# Mutating a nanobody against a Vibrio Hpt domain

The target is an Hpt (histidine phosphotransfer) domain-containing protein from Vibrio, and the sequence used may cover only one domain of it. The binder is a 112-residue nanobody.

Target sequence: PADMQHHMATVYLETMTEDLEALKAHLHEPKHLLQTVHKIKGGLAQIGLERIHQSALLTEQLGRSDSPLYQTALERLITDLELSVNDVHHWVTQHT

Starting nanobody sequence: EVQLVESGGGLVQAGGSLRLSCVASGITISGRVMAWYRQPPGNERDWVATIIRDSTDYADSVKGRFTVSRDNAKNTLYLQMNSLEPEDTATYYCWDFRNRIWGQGTLVTVSS

Predicted complex (target, then binder):
């Protein structure tokens, strides 16, 4: 129902904003971000943002394997998350 | 019981400034998604600004002129309004997204 969607969107905004701050603040030490990426992956699955969830899954896999692509994947994930926060924020402002 | 109480509205001339306050009780506003909306006379409520933790966003019509902030110690949300224009005339409301509750509003009238 609309009330449950609104609640989930509000919680997403609150929690994802915190996780984004952590990702950005610690990009210089990306190996320390694996727990944060794992947490973000779970949150994306809960709200049903499948495309970004797959991006987080790939990012986690690259980090665990020490891939040279890990940093690039983190940066793309940050961009996707920022866009999603903006989209979710727009939605909640229209559904009071 | 959750309550939001807005204050600080009044009559101001174009170009002037006002700071609105929204005191919350029954909730702790720290980290919450809170917003300001406004309702111009005879119109629907329009979104003005949102704060999520330390992140803020603004409607295009107020960007650069309005600043939302909060004082967690006072459990109070603020809206600093600068360079006011007659089109800013409205009743201003704070909004708690979690509880979906409005305050009573505070009227801002901007004269030319």
């Amino acid at each position: 129902p609309a009330d449950m969607q609104h609640h989930m969107a509000t919680v997403y905004l609150e929690t994802m904003t915190e996780d984004l701050e952590a990702l950005k603040a610690h990009l210089h030490e990306p190996k320390h971000l694996l727990q944060t990426v794992h947490k973000i992956k779970g949150g994306l699955a809960q709200i049903g943002l499948e495309r970004i969830h797959q991006s987080a899954l790939l990012t986690e896999q690259l980090g665990r394997s020490d891939s040279p692509l890990y940093q690039t994947a983190l940066e793309r994930l940050i961009t996707d998350l920022e866009l999603s926060v903006n989209d979710v924020h727009h939605w909640v402002t229209q559904h009071t | 019981e959750v309550q939001l109480v807005e204050s600080g509205g009044g009559l101001v001339q174009a170009g002037g400034s006002l700071r609105l306050s929204c005191v919350a009780s029954g909730i702790t506003i720290s980290g919450r998604v809170m917003a300001w909306y406004r309702q111009p006379p005879g119109n629907e409520r329009d979104w003005v600004a949102t704060i999520i933790r330390d992140s803020t966003d603004y409607a295009d019509s107020v960007k650069g002129r309005f600043t939302v902030s909060r004082d967690n110690a006072k459990n109070t949300l603020y809206l600093q309004m600068n360079s006011l224009e007659p089109e800013d005339t409205a009743t201003y409301y704070c909004w708690d997204f979690r509880n979906r509750i409005w305050g009573q509003g505070t009227l801002v009238t901007v004269s030319s």

Residues are numbered sequentially along each chain, without an antibody numbering scheme. All structures and binding outcomes here are computational estimates, and none has been measured.

The site is largely helical. One stretch of the target presents H6, T10, L13 and T17 alongside the acidic D3, E14, E18 and E21. A second, near the C terminus, presents H89, V92, T93 and the loop residue T96. The starting nanobody meets this surface with all three CDRs and with its framework residues Y37, W47 and W102. Each mutant is made from the running best and compared with it.

## 1. R to P at position 53

The binder's R53, in CDR2, lies against the target's T17 and E18 and forms a salt bridge with E21. The predicted effect of proline on binding is strongly negative, and the starting design remains the running best.

The mutant has no reliable docked position, so its contacts are unknown. Proline removes a long, positive side chain from an acidic patch, and the starting interface may have too little support elsewhere to absorb that loss.

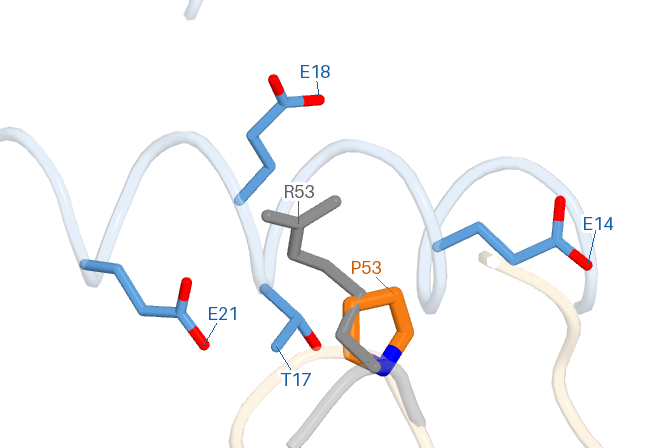
R to P at position 53, overlaid on the earlier design's pose near target E14, T17, E18 and E21, with the old side chain gray, the new one orange and target residues blue. Only one of the repeated predictions is pictured each time, with dashes for its possible hydrogen bonds; the text counts only contacts that most of the models share.

## 2. R to L at position 53

Leucine replaces the same arginine, which touches the target's T17, E18 and E21. Under this mutation, predicted affinity goes down sharply, and the mutant is set aside.

Again the complex cannot be modelled with confidence. Leucine lacks proline's backbone restrictions, so the shared loss of arginine's charge and reach is the likelier explanation in this background.

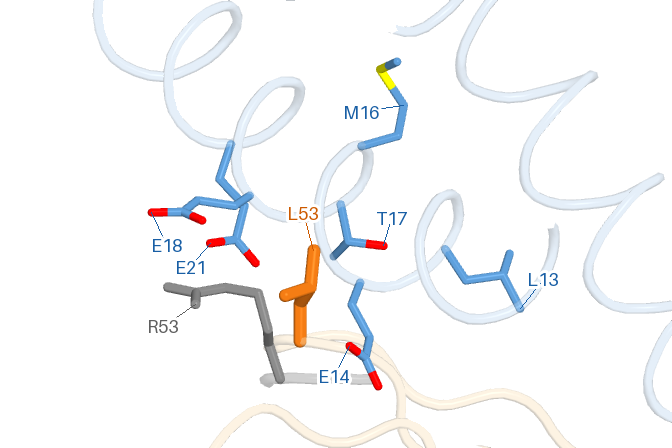
R to L at position 53, overlaid on the earlier design's pose near target L13, E14, T17, E18 and E21.

## 3. F to H at position 97

The binder's F97, in CDR3, sits against the target's H6, T10, V92 and T93, spanning both stretches of the site. For the histidine mutant, we'd expect binding to be much weaker than the running best's, and it is not kept.

No dependable pose emerges. One possibility is that histidine buries polar ring atoms here without suitable hydrogen-bond partners.

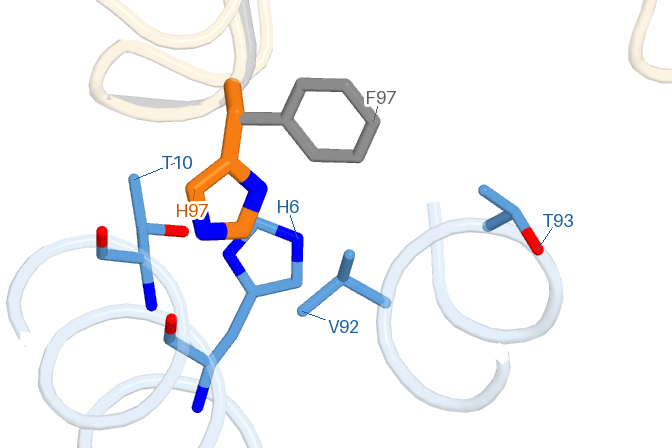
F to H at position 97, overlaid on the earlier design's pose near target H6, T10, V92 and T93.

## 4. F to W at position 97

Tryptophan replaces the phenylalanine that contacts the target's H6, T10, V92 and T93. Predicted affinity worsens greatly, so F97 stays for this step.

This mutant's placement is also uncertain. The larger ring system may not fit the available space, and being aromatic is evidently not enough.

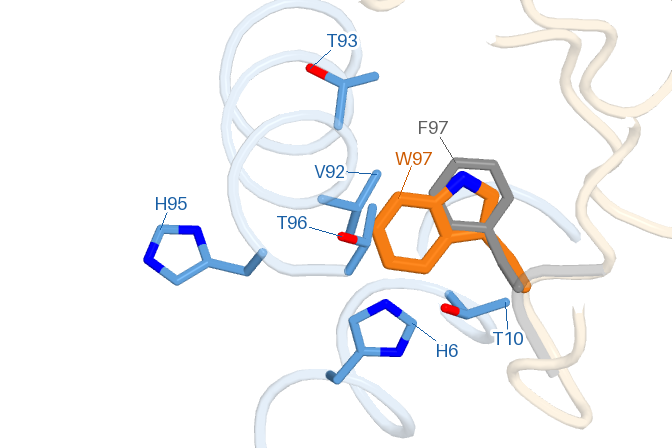
F to W at position 97, overlaid on the earlier design's pose near target H6, T10, V92, T93, H95 and T96.

## 5. R to A at position 100

The binder's R100, in CDR3, forms a salt bridge with the target's D3, rests on H6 and hydrogen-bonds to the backbone of T96. Introducing alanine gives a large decline in predicted binding, and the mutation is dropped.

The model finds no convincing arrangement for the pair. A methyl group cannot reproduce arginine's polar contacts, so the mutation probably removes a link to both ends of the target chain.

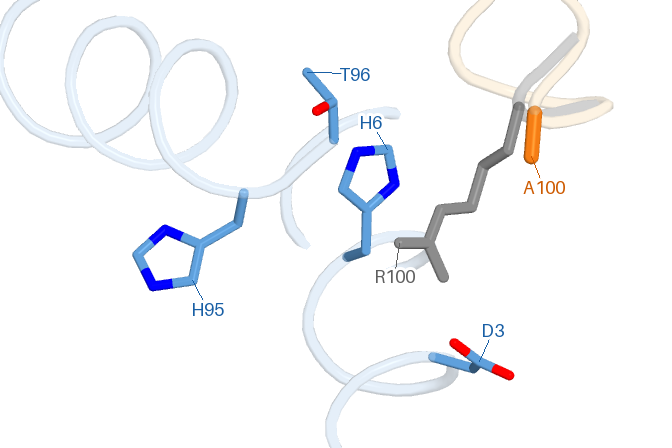
R to A at position 100, overlaid on the earlier design's pose near target D3, H6, H95 and T96.

## 6. I to Y at position 52

The binder's I52, in CDR2, lies against the target's L13 and T17. The computed effect of tyrosine on binding is strongly negative, leaving the running best unchanged.

There is no trustworthy pose to inspect. A long, rigid ring may crowd the helix face that the compact isoleucine fits.

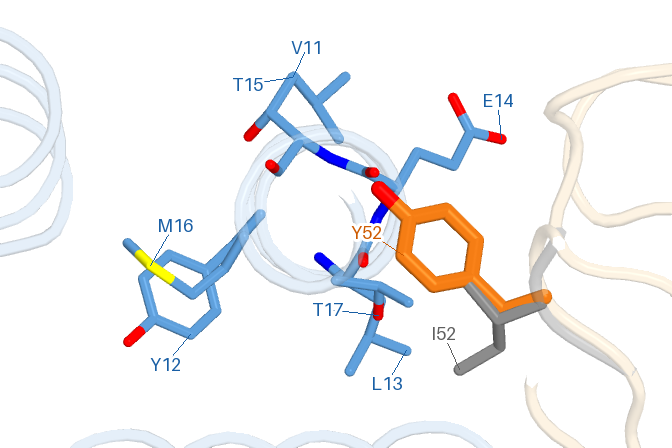
I to Y at position 52, overlaid on the earlier design's pose beside the target stretch from V11 to T17.

## 7. D to S at position 54

The binder's D54, in CDR2, only grazes the target's E21. With serine in its place, predicted affinity goes up, and this mutant becomes the running best.

S54 forms a hydrogen bond with E21, while the binder's R53 no longer shows its salt bridge to that residue. The gain may owe more to removing a negative charge beside a glutamate than to the new bond itself.

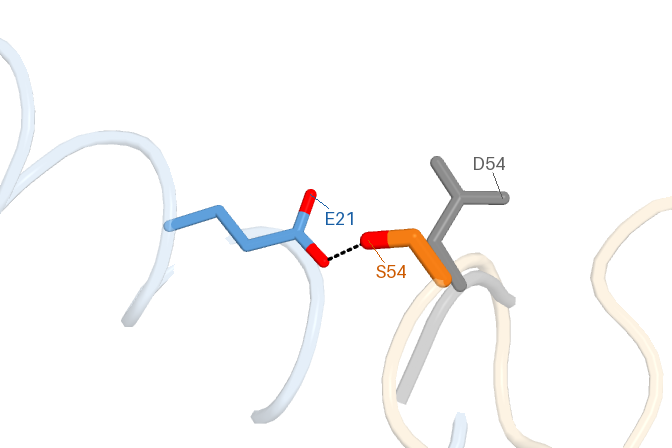
D to S at position 54, shown with target E21.

## 8. R to P at position 53

In the design carrying S54, the binder's R53 lies against the target's T17 and E18. We'd expect the proline mutant to bind far more weakly than the running best, and arginine is retained.

The mutant cannot be placed with confidence. Because R53 has no salt bridge to lose here, that bond alone cannot explain its value. Its packing, its general attraction to the acidic patch or the loop's shape may also matter.

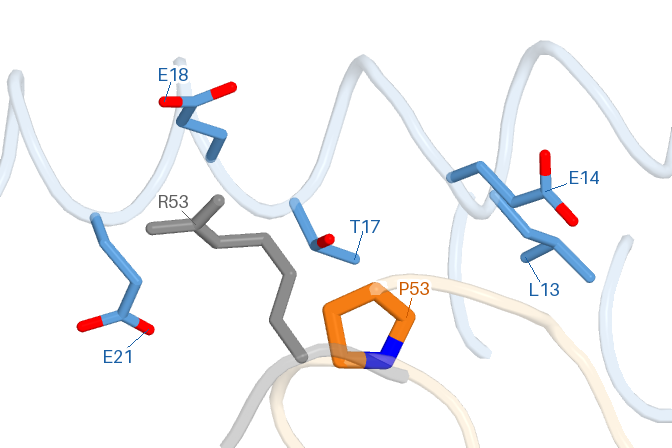
R to P at position 53, shown with target L13, E14, T17, E18 and E21.

## 9. S to R at position 55 and F to G at position 97

The binder's S55, in CDR2, makes only glancing contact with the target's T17 and E21, while F97 lies against H6, T10, V92 and T93. With both replaced, predicted affinity improves, and the double mutant becomes the running best.

R55 reaches the target's V85 and hydrogen-bonds to N86, whereas G97 merely brushes T10. The binder's I52 gains contact with target E14, W95 with V92 and R98 with V11, although R100 loses its hydrogen bond to the T96 backbone.

Arginine extends the interface, and removing the ring may let neighboring residues settle closer, which neither histidine nor tryptophan would allow. Neither mutation is tested alone, so the credit cannot be divided.

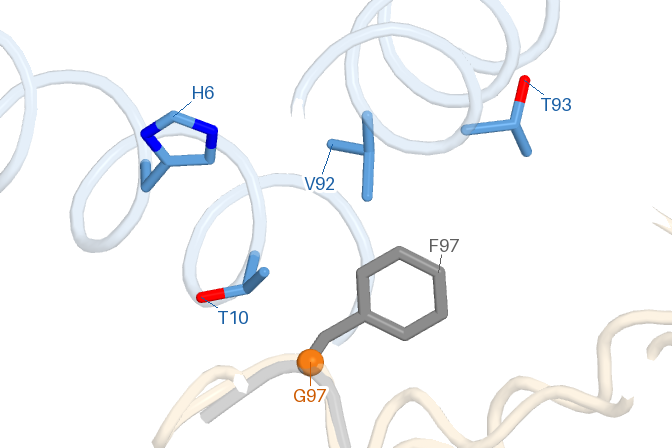
F to G at position 97, shown with target H6, T10, V92 and T93.

## 10. R to P at position 53

The binder's R53 now hydrogen-bonds to the backbone of the target's E14, lies against T17 and E18, and forms a salt bridge with E18. Introducing proline brings a large decline in predicted binding, and the mutant is not carried forward.

P53 makes only faint contact with E14. The binder's I52 also loses contact with target L13, and S54 loses its hydrogen bond to E21. In this background, the mutation appears to loosen the neighboring part of CDR2 as well.

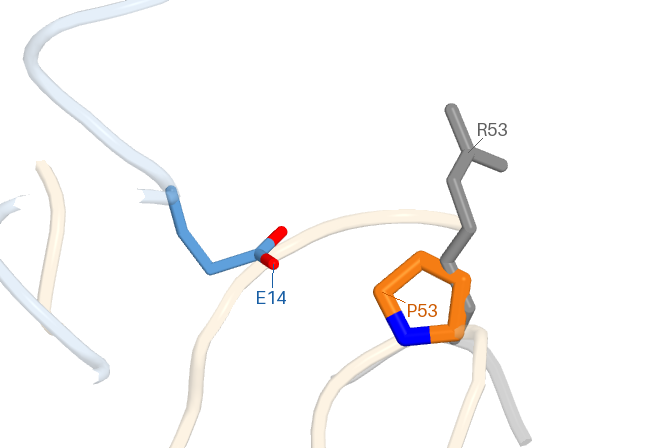
R to P at position 53, with the old binder overlaid on the new pose near target E14.

## 11. D to F at position 57

The binder's D57, in CDR2, rests against the target's H89. The predicted effect of phenylalanine on binding is positive, and this mutant becomes the running best.

F57 also rests against H89. An aromatic ring plausibly offers the histidine a broader packing surface and is cheaper to bury than a carboxylate.

The binder's R55 shifts too, exchanging its hydrogen bond with target N86 for a salt bridge with E82 and coming close to the like-charged K24. I52 loses contact with target T17. The gain may therefore partly reflect rearrangement of the loop.

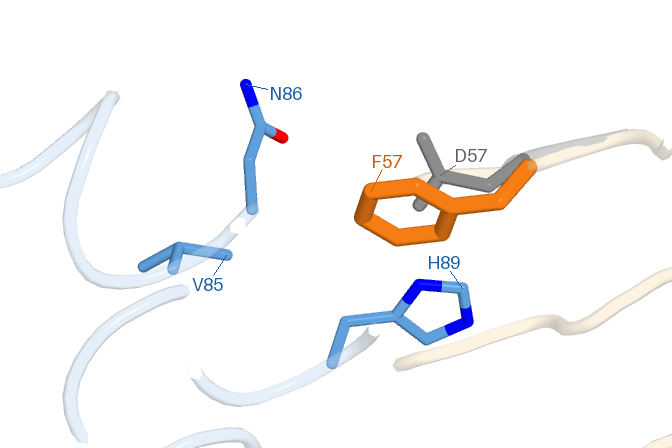
D to F at position 57, shown with target V85, N86 and H89.

## 12. I to L at position 52 and R to Y at position 100

The binder's I52 contacts the target's L13 and E14, while R100 pairs with D3 and rests on H6. Under the two mutations, predicted affinity goes down, and neither is kept.

L52 retains isoleucine's contacts and adds T17. Y100 lies against H6 and T96 but loses the D3 salt bridge. Elsewhere, the binder's R98 gains packing and a backbone hydrogen bond with target H7, while Y37 loses its hydrogen bond to the T93 backbone.

The lost polar contacts may outweigh the added packing, consistent with the alanine result at position 100. A cost from leucine cannot be excluded.

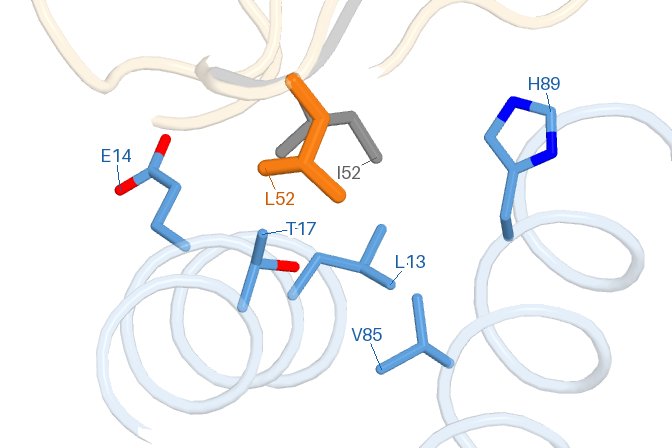
I to L at position 52, shown with target L13, E14, T17, V85 and H89.

## 13. S to G at position 54

In the running best, the binder's S54 no longer has a persistent contact with the target. For the glycine mutant, we'd expect binding to be on par with the running best's, so serine stays.

G54 has no persistent contact either. The serine hydroxyl appears dispensable in this background, which fits the idea that its earlier benefit came from displacing aspartate.

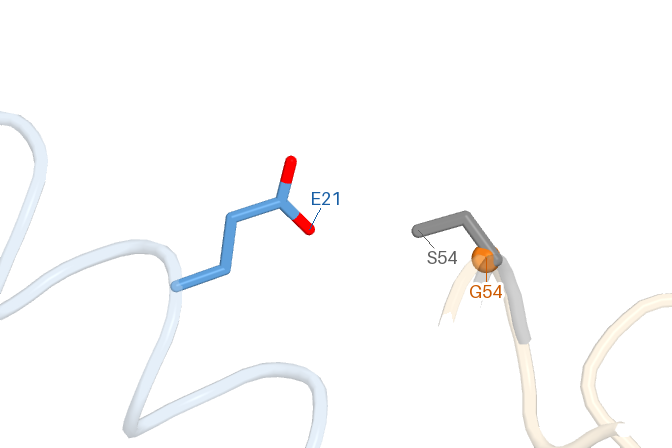
S to G at position 54, shown with target E21.

## 14. R to D at position 55 and R to K at position 100

The binder's R55 forms a salt bridge with the target's E82 and sits near K24, while R100 pairs with D3 and rests on H6. With both changed, predicted affinity worsens, and the two arginines are retained.

D55 escapes the like-charge approach to K24 but loses E82 and only skims T17. K100 keeps the D3 salt bridge and H6 contact and adds T96. The binder's I52 regains target T17, but R53 loses its bonds to the E14 backbone and to E18.

The losses cluster in CDR2, suggesting that a negative charge at position 55 suits this mostly acidic region poorly. The lysine's contribution is not isolated.

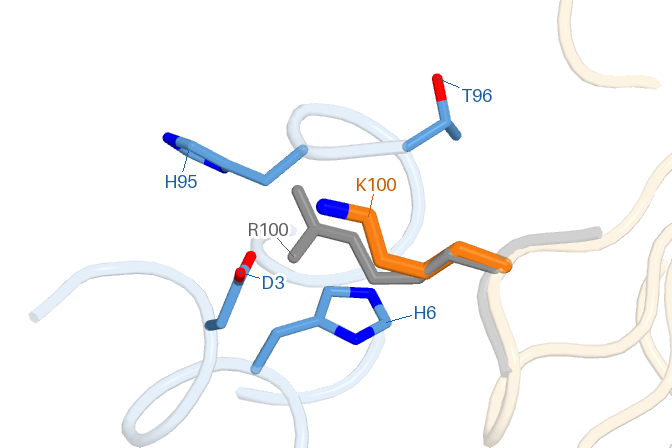
R to K at position 100, shown with target D3, H6, H95 and T96.

## 15. R to P at position 53

With F57 present, the binder's R53 still hydrogen-bonds to the target's E14 backbone, lies against T17 and E18, and pairs with the charge of E18. Introducing proline gives essentially no shift in predicted binding, and the running best stands.

P53 sits against E14 and E18 and makes a backbone hydrogen bond with T17. The binder's I52 trades contact with target E14 for T17.

This background differs from that of mutant 10 only at position 57. F57 may steady CDR2 enough for proline to find a workable fit, making the interface less dependent on R53.

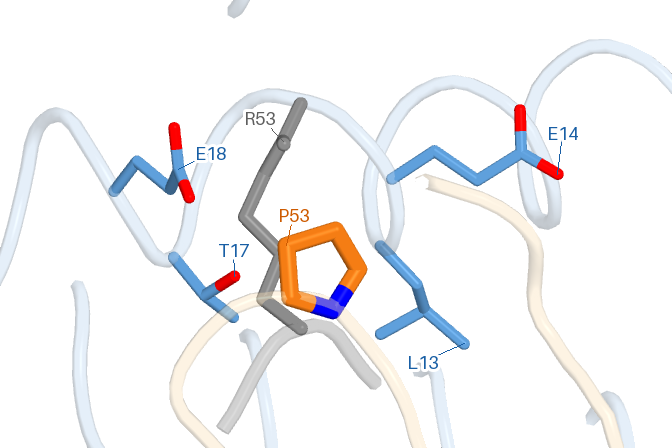
R to P at position 53, shown with target L13, E14, T17 and E18.

## 16. S to F at position 54

Phenylalanine replaces the binder's S54, which has no lasting target contact. The predicted effect on binding is neutral, and the mutation is not adopted.

F54 also fails to engage the target consistently, although the binder's I52 picks up target T17. Since glycine and phenylalanine are both tolerated, this side chain probably lies outside the packed interface.

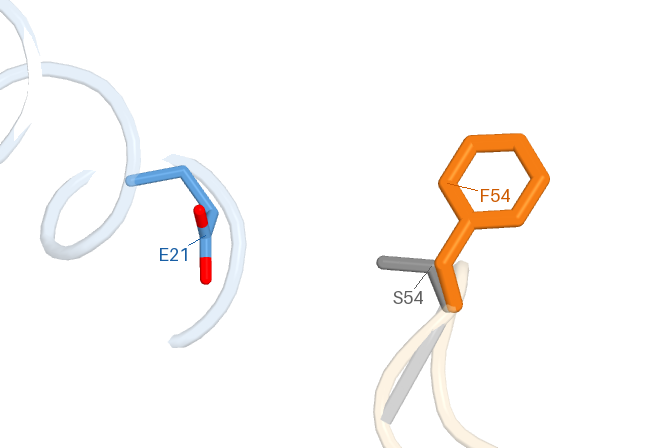
S to F at position 54, shown with target E21.

## The final design

The overall best is mutant 11, which carries D to S at position 54, S to R at position 55, D to F at position 57 and F to G at position 97. Its interface is modelled with confidence, and its predicted binding is far stronger than the starting design's.

Final nanobody sequence: EVQLVESGGGLVQAGGSLRLSCVASGITISGRVMAWYRQPPGNERDWVATIIRSRTFYADSVKGRFTVSRDNAKNTLYLQMNSLEPEDTATYYCWDGRNRIWGQGTLVTVSS

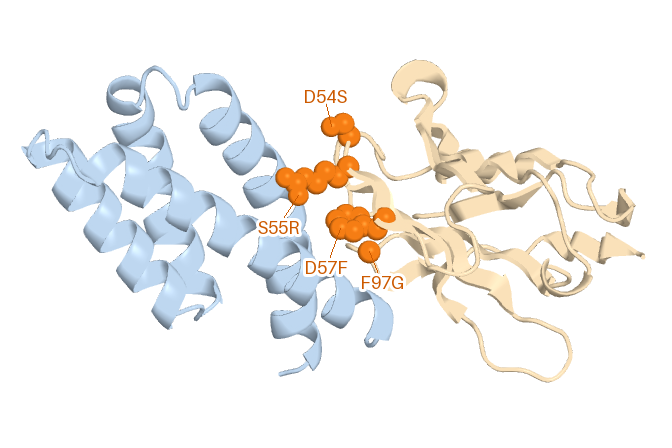
The whole final complex, with the target pale blue, the binder pale orange and the side chains that differ from the start as orange spheres.

## What the target wants from a binder

The predictions favor positive side chains facing the target's acidic residues: binder R53 at E18, R55 at E82, R98 at E14 and R100 at D3. R53 becomes replaceable by proline only once F57 is present.

Between these charges, the modelled interface relies on close packing. Binder V33 and I52 provide compact hydrophobic groups against target L13 and E14. Binder F57, W47 and T50 meet target H89, while Y37, W95 and W102 cover the region from V92 to T96. Of these aromatic positions, only 57 is tested, and there a ring is favored over aspartate. Glycine at position 97 is favored together with R55, and position 54 accepts uncharged residues of very different sizes.

In the backgrounds tested, the predictions argue against tyrosine at position 52, histidine or tryptophan at 97, and loss of the positive charge at 100. They also disfavor aspartate in CDR2 at positions 54 and 57, and probably at 55.